Student: The target is a phage protein from Enterobacterales: MTPIQFIEKNVISELVKQGFDNTVARISADRAVDHYRRSASASAKGKMFDDCLCIAKAWAKKYQKNKVLM

The starting nanobody, numbered sequentially along its chain, is: QVQLVESGGGSVQAGGSLRLSCAASGSTSSISVVGWFRQAPGKEREGVAALFRKSRFTYYANSVKGRFTVSLDNAKNTVYLQMNSLKPEDTALYYCAATSDGGHYPFDESQYDYWGQGTQVTVSA

A model of the two together, with the target as the first chain:
């Protein structure tokens, strides 16, 4: 399993478990994956599940509250 | 510098329970992920469970989902693996491992800087 595959699958699953709509979770996970891809080329650094989950959750709170921003 | 010491292994009949402990000492505030791994005789070591300290996200191998639970006691710097409904197939040497780099796929052994010496779990039919 690649880092991107792990992050995408488990961020979506965790956000849904926390009560976010499935569509919100998927779009928010896409934001986290974008963050992961834009991180500097330090192959092991800054590309962490915890950072991605944190970023995705911040987006998910925003989108869940105001769906028009999606 | 981090030292990890596993304990709680032993022998149990199928259907029984055991609780493993992974006590961390040293510079433990930097630990970001703790993983549990196991190695059965003649097999490669495999990931069992992991805990991400910041988010408290837990991840499990399919073979142990619903039977094993990983938890953290921050005050004691100890991670536990509660193993219920044990099967003979769970017989293995169990290791805890830790990293400070934040982690990605938690069953990638190469990300773990610190390893315990292992504790034996034996499950008889």
């Amino acid at each position: 399993m690649t880092p991107i595959q792990f992050i995408e699958k488990n961020v979506i699953s965790e956000l849904v478990k926390q009560g976010f709509d499935n569509t919100v979770a998927r779009i928010s996970a896409d934001r986290a994956v974008d963050h992961y891809r834009r991180s500097a080329s330090a192959s092991a650094k800054g590309k962490m599940f915890d950072d991605c989950l944190c970023i995705a959750k911040a987006w998910a709170k925003k989108y869940q509250k105001n769906k028009v921003l999606m | 510098q981090v030292q990890l010491v596993e304990s709680g292994g032993g022998s149990v009949q199928a259907g029984g329970s055991l609780r493993l402990s992974c006590a961390a000492s040293g510079s433990t505030s930097s630990i970001s992920v703790v993983g549990w791994f196991r190695q059965a005789p003649g097999k490669e070591r495999e990931g069992v469970a992991a805990l991400f300290r910041k988010s408290r996200f837990t991840y499990y191998a399919n073979s142990v989902k619903g039977r094993f639970t990983v938890s953290l006691d921050n005050a004691k710097n100890t991670v536990y693996l509660q193993m219920n409904s044990l099967k003979p197939e769970d017989t293995a040497l169990y290791y805890c491992a830790a990293t400070s780099d934040g982690g990605h796929y938690p069953f990638d052994e190469s990300q773990y800087d610190y390893w315990g010496q292992g504790t034996q779990v034996t499950v008889s039919a």

All structures and outcomes here are computed predictions, not measurements.

Would you keep the S32H mutant or drop it?

Tutor: Either way; predicted binding hardly shifts, so the parent sequence stays. In the binder's CDR1, S32 only grazes target D50, while the larger histidine rests against target K47. Binder F57 loses touch with target E14, which may offset the gain.

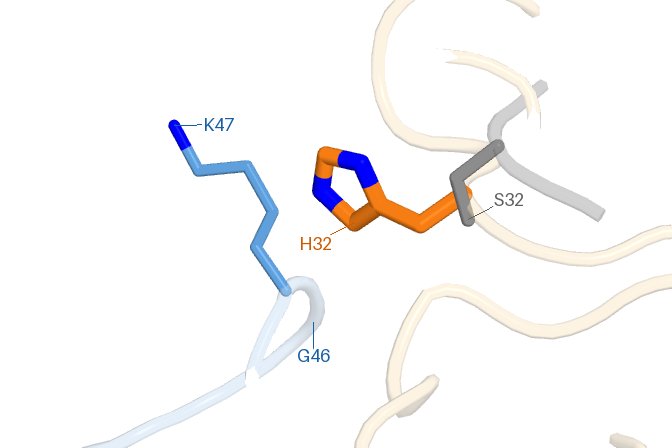
S32H beside target G46 and K47, with the old side chain gray, the new one orange and target residues blue. Throughout, dashed lines are the polar contacts of just the one model drawn; only those that persist from model to model count as bonds in the text.

Student: Does Y59W help or hurt?

Tutor: It hurts predicted binding. Y59, in CDR2, lies against target F6 and N10, where its ring suits the phenylalanine and its polar tip suits the asparagine. The mutant has no reliable placement on the target, so I can only infer that tryptophan fits this spot poorly.

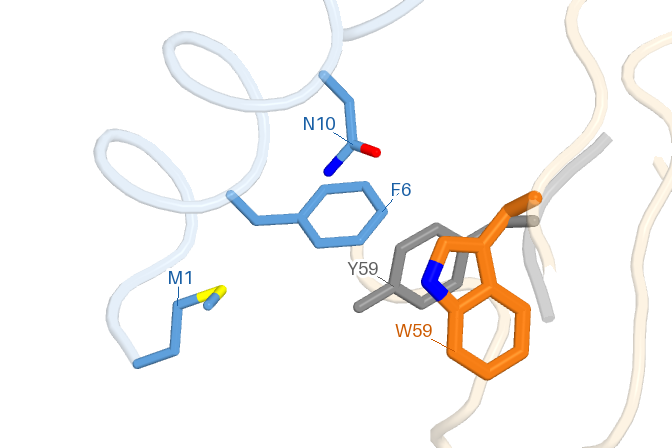
Y59W with target M1, F6 and N10.

Student: What's F52W/Y59L likely to do to binding?

Tutor: Likely diminish it. Binder F52, also in CDR2, sits against target F6, F49 and D50. One edit enlarges that ring and the other removes the ring at 59. Either could disturb the aromatic packing, but no dependable complex emerges to show how.

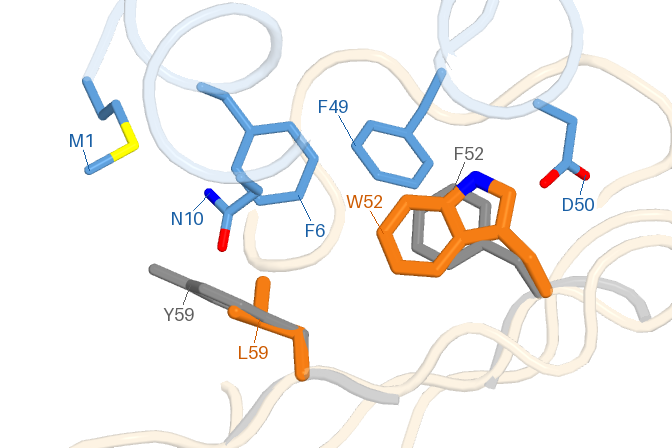
F52W/Y59L laid onto the parent's pose, with target M1, F6, N10, F49 and D50.

Student: Would you keep F57W/G103H?

Tutor: Drop it; predicted binding suffers. In the parent, CDR2's F57 covers target N10, E14 and F49, and G103 in CDR3 forms a backbone hydrogen bond with target F49. Added bulk at either position might prevent that close approach, though the mutant's placement is too uncertain to tell.

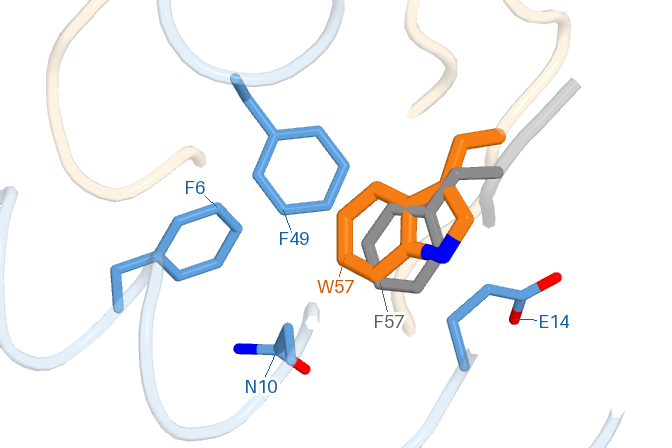
F57W with target F6, N10, E14 and F49.

Student: Does K54D/Y105M help or hurt?

Tutor: It helps predicted binding, and this becomes the parent sequence. In CDR2, K54 formed a salt bridge with target D51; the aspartate pairs with target K47 instead, though it sits near the like charge of target D50. In CDR3, Y105 touched target M1 and F6, while the flexible, nonpolar methionine settles against P3 and F6. Binder S55 adds a backbone hydrogen bond to target D50, and binder F52 loses target F6. The edits come together, so neither can take the credit alone.

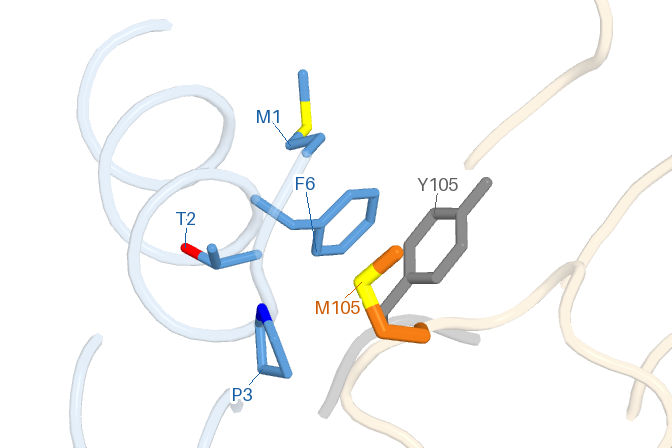
Y105M with target M1, T2, P3 and F6.

Student: What's S55T/Y59R likely to do?

Tutor: Likely diminish binding sharply. CDR2's S55 hydrogen-bonds to target D50, and threonine keeps the hydroxyl while adding a branch. Arginine replaces the ring beside target F6 and N10 with a long, charged chain. That seems the harsher change, but the mutant finds no convincing position and the effects can't be separated.

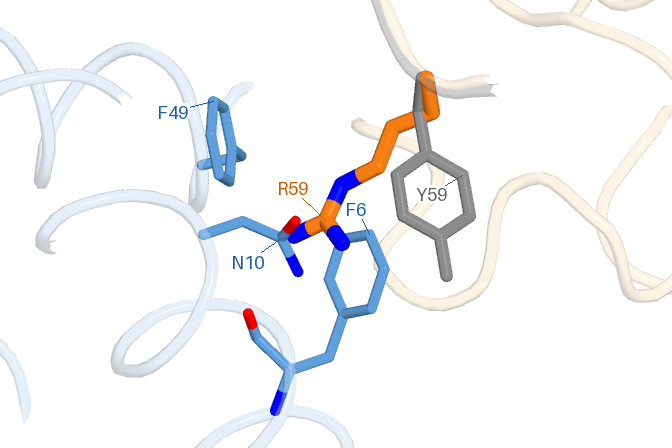
Y59R laid onto the parent's pose, with target F6, N10 and F49.

Student: Would you keep F57H or drop it?

Tutor: Drop it; predicted binding suffers badly, and the complex can't be placed with any certainty. Histidine is still a ring, but smaller and more polar. Although target N10 and E14 are polar too, the result suggests that a nonpolar face against target F49 matters more here.

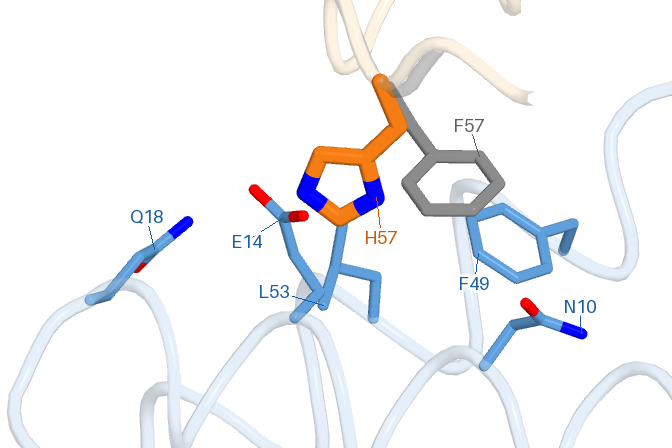
F57H laid onto the parent's pose, with target N10, E14, Q18, F49 and L53.

Student: Does S55V help or hurt?

Tutor: It helps in the prediction, and is carried forward. Valine gives up serine's hydrogen bonds to target D50 and instead nestles against target F49, D50 and L53, while binder D54 eases off D50. Covering that largely nonpolar patch is apparently worth more than hydrogen bonds that water could also supply. It also makes branching an unlikely culprit in the mutant with threonine here.

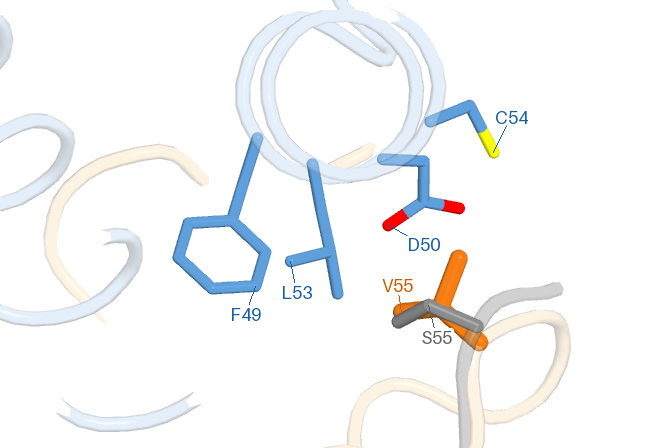
S55V with target F49, D50, L53 and C54.

Student: What's D54A/G102P likely to do to binding?

Tutor: Likely diminish it greatly. Alanine removes the salt bridge to target K47 and merely brushes D50. In CDR3, G102 only skimmed target G46 and K47; proline presses on G46, but it restricts the backbone and has no amide hydrogen to donate. The binder shifts on the target, and either edit could be responsible.

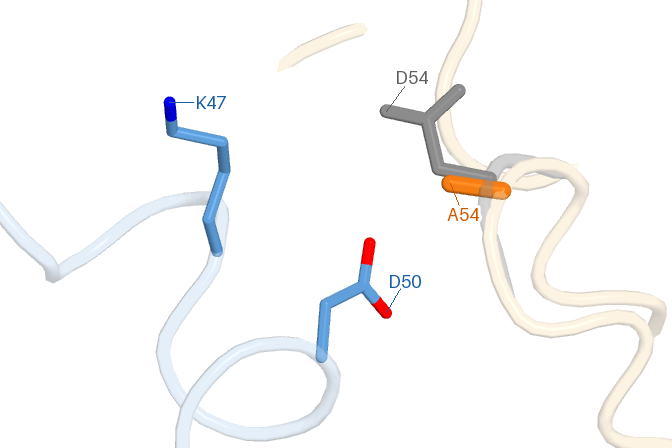
D54A with target K47 and D50.

Student: Would you keep S32H/H104F?

Tutor: Keep it; predicted binding improves greatly, making this the parent sequence. In CDR3, H104 touched target P3 and M48. Phenylalanine reaches P3, F6, I7, Y36, M48 and F49, a hydrophobic pocket well suited to a nonpolar ring. Binder H32 leans on target G46 and K47, binder F52 regains target F6, and binder D54 loses its bridge to K47. S32H alone made little difference earlier, which points toward H104F, but that edit is never tried alone and the two may cooperate.

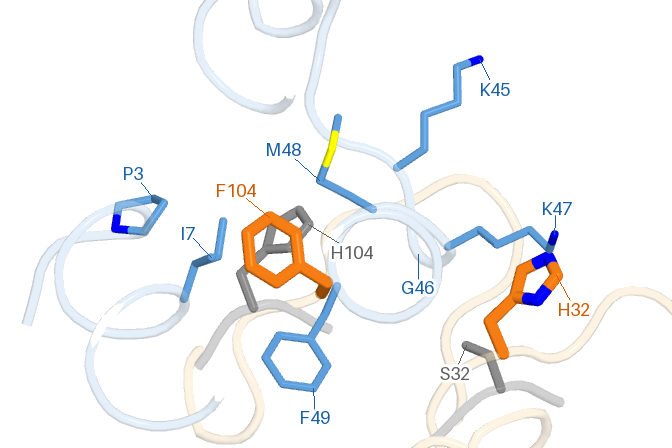
S32H/H104F with target P3, I7, K45, G46, K47, M48 and F49.

Student: Does F52T/G103P help or hurt?

Tutor: It hurts predicted binding badly, leaving no trustworthy complex. Threonine can't match the ring that F52 lays against target F6 and F49. Binder G103 now only skims target K45 and G46, but proline there could distort the loop right beside binder F104. Both explanations remain plausible.

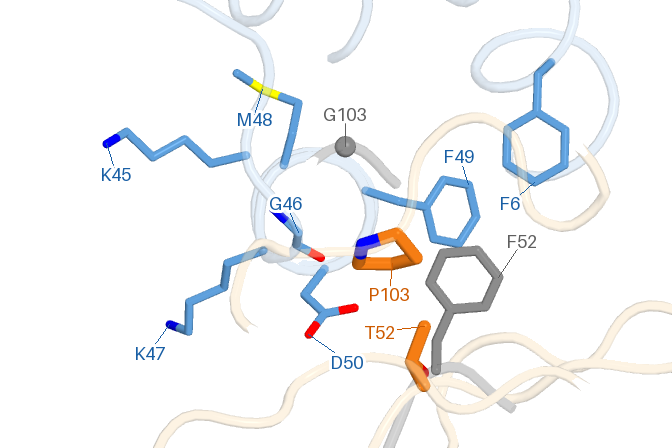
F52T/G103P laid onto the parent's pose, with target F6, K45, G46, K47, M48, F49 and D50.

Student: What's Y59R/S100M likely to do?

Tutor: Likely diminish binding sharply. CDR3's S100 has only a glancing contact with target G46, and the mutant's placement is too uncertain to say where methionine goes. Y59R again removes the ring from target F6 and N10. Both mutants carrying it fare poorly, which casts suspicion on arginine without isolating it.

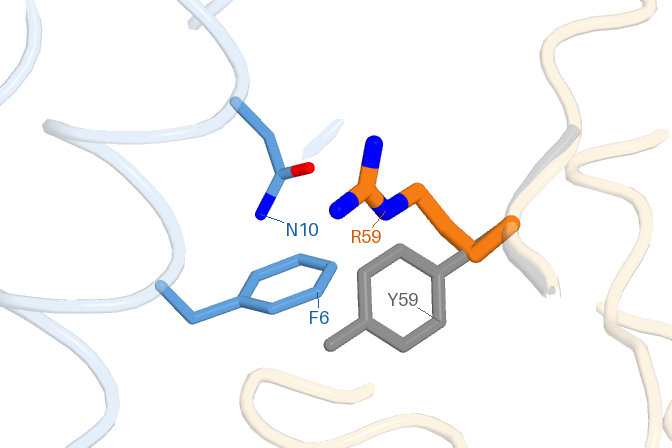
Y59R laid onto the parent's pose, with target F6 and N10.

Student: Would you keep D101S/G103L or drop it?

Tutor: Drop it; predicted binding suffers heavily. These CDR3 positions make only faint contacts before and after: 101 moves from target K45 to G46, and 103 from K45 and G46 to G46 and F49. The larger changes are elsewhere. Binder F104 loses target F6 and I7, and binder H32 loses G46. Binder D54 regains its bridge to K47 and binder M105 reaches target M1, but these don't compensate. I infer that the altered loop seats F104 less well.

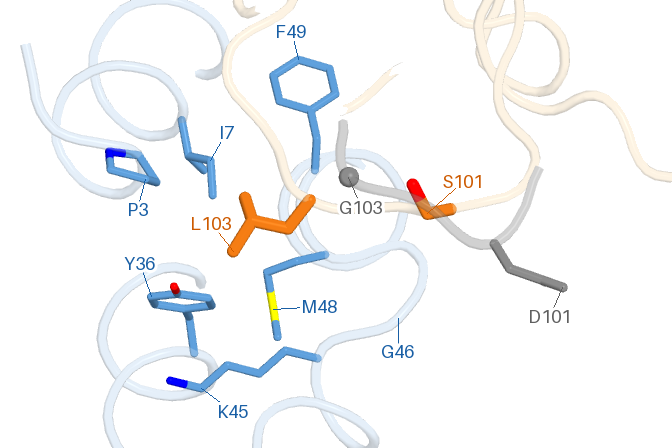
D101S/G103L with the parent laid onto the new pose, showing target P3, I7, Y36, K45, G46, M48 and F49.

Student: Does F104S/M105I help or hurt?

Tutor: It hurts a great deal in the prediction. Small, polar serine keeps only target P3 from the pocket that phenylalanine filled, and isoleucine keeps P3 but loses F6. Binder F52 also leaves target F6 and binder H32 leaves G46, although the D54 bridge to target K47 returns. The emptied pocket is a likely cause, with M105I possibly adding to it.

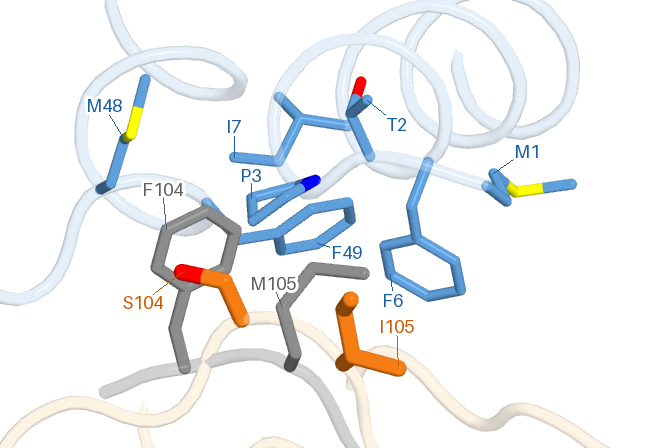
F104S/M105I with target M1, T2, P3, F6, I7, M48 and F49.

Student: What's D54H/F104Y likely to do to binding?

Tutor: Likely diminish it greatly. Histidine removes the like charge beside target D50 but scarcely contacts it. Tyrosine holds target Y36 and M48 while losing P3, F6, I7 and F49. Binder D101 gains target K45, but binder H32 loses G46 and binder F52 loses F6. A hydroxyl is costly to bury without a partner and may displace the ring, though D54H could share the blame.

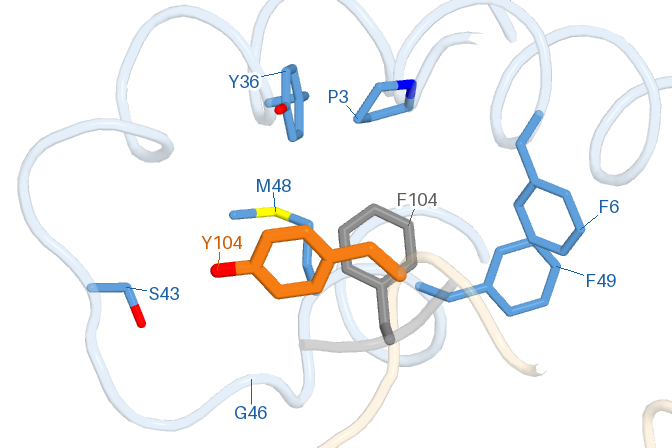
F104Y with target P3, F6, Y36, S43, G46, M48 and F49.

Student: Would you keep F52W on its own?

Tutor: Drop it; predicted binding suffers severely. Tryptophan still meets target F6 and F49, and the D54 bridge to target K47 reappears, but binder M105 loses both target P3 and F6. The larger ring seems to keep its own contacts at the expense of CDR3's.

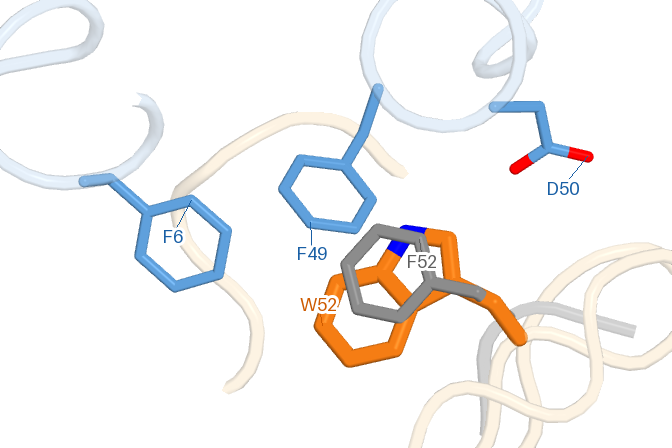
F52W with target F6, F49 and D50.

Student: Which design comes out best overall?

Tutor: The one carrying S32H/K54D/S55V/H104F/Y105M. It is predicted to bind far better than the start, with a confidently modelled interface.

Its sequence is: QVQLVESGGGSVQAGGSLRLSCAASGSTSSIHVVGWFRQAPGKEREGVAALFRDVRFTYYANSVKGRFTVSLDNAKNTVYLQMNSLKPEDTALYYCAATSDGGFMPFDESQYDYWGQGTQVTVSA

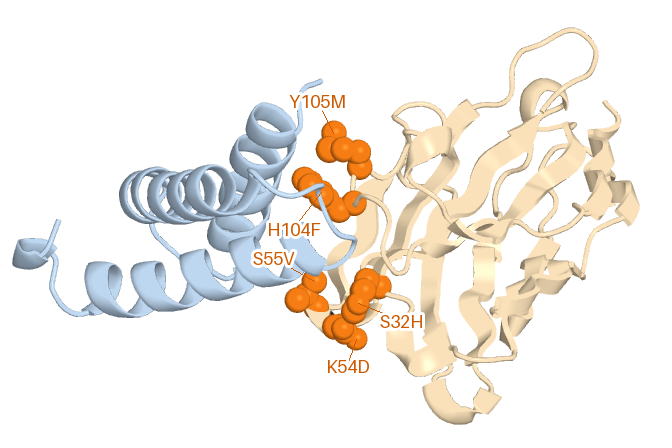
The whole final complex, with the target pale blue, the binder pale orange and side chains that differ from the start as orange spheres.

Student: So what does this target want from a binder?

Tutor: The predictions favor closely fitted, nonpolar coverage around target F6 and F49. On the binder, that means phenylalanine at 104 in the pocket lined by target P3, I7, Y36 and M48, with M105 and P106 alongside on target F6. In CDR2, they favor phenylalanine at 52 and 57, tyrosine at 59 against target F6 and N10, and a small nonpolar side chain such as valine at 55, next to target L53.

At the edge, binder H32 rests on target G46 and K47, and binder G102 forms a backbone hydrogen bond with G46. Binder D54 stays, but its salt bridge is absent from the best design and returns in several poorer ones, so that bridge looks dispensable.

The predictions disfavor tryptophan at 52 or 59 and histidine at 57. Less certainly, since the evidence comes from paired edits, they argue against arginine at 59, polar side chains at 104, and replacing the glycines at 102 and 103.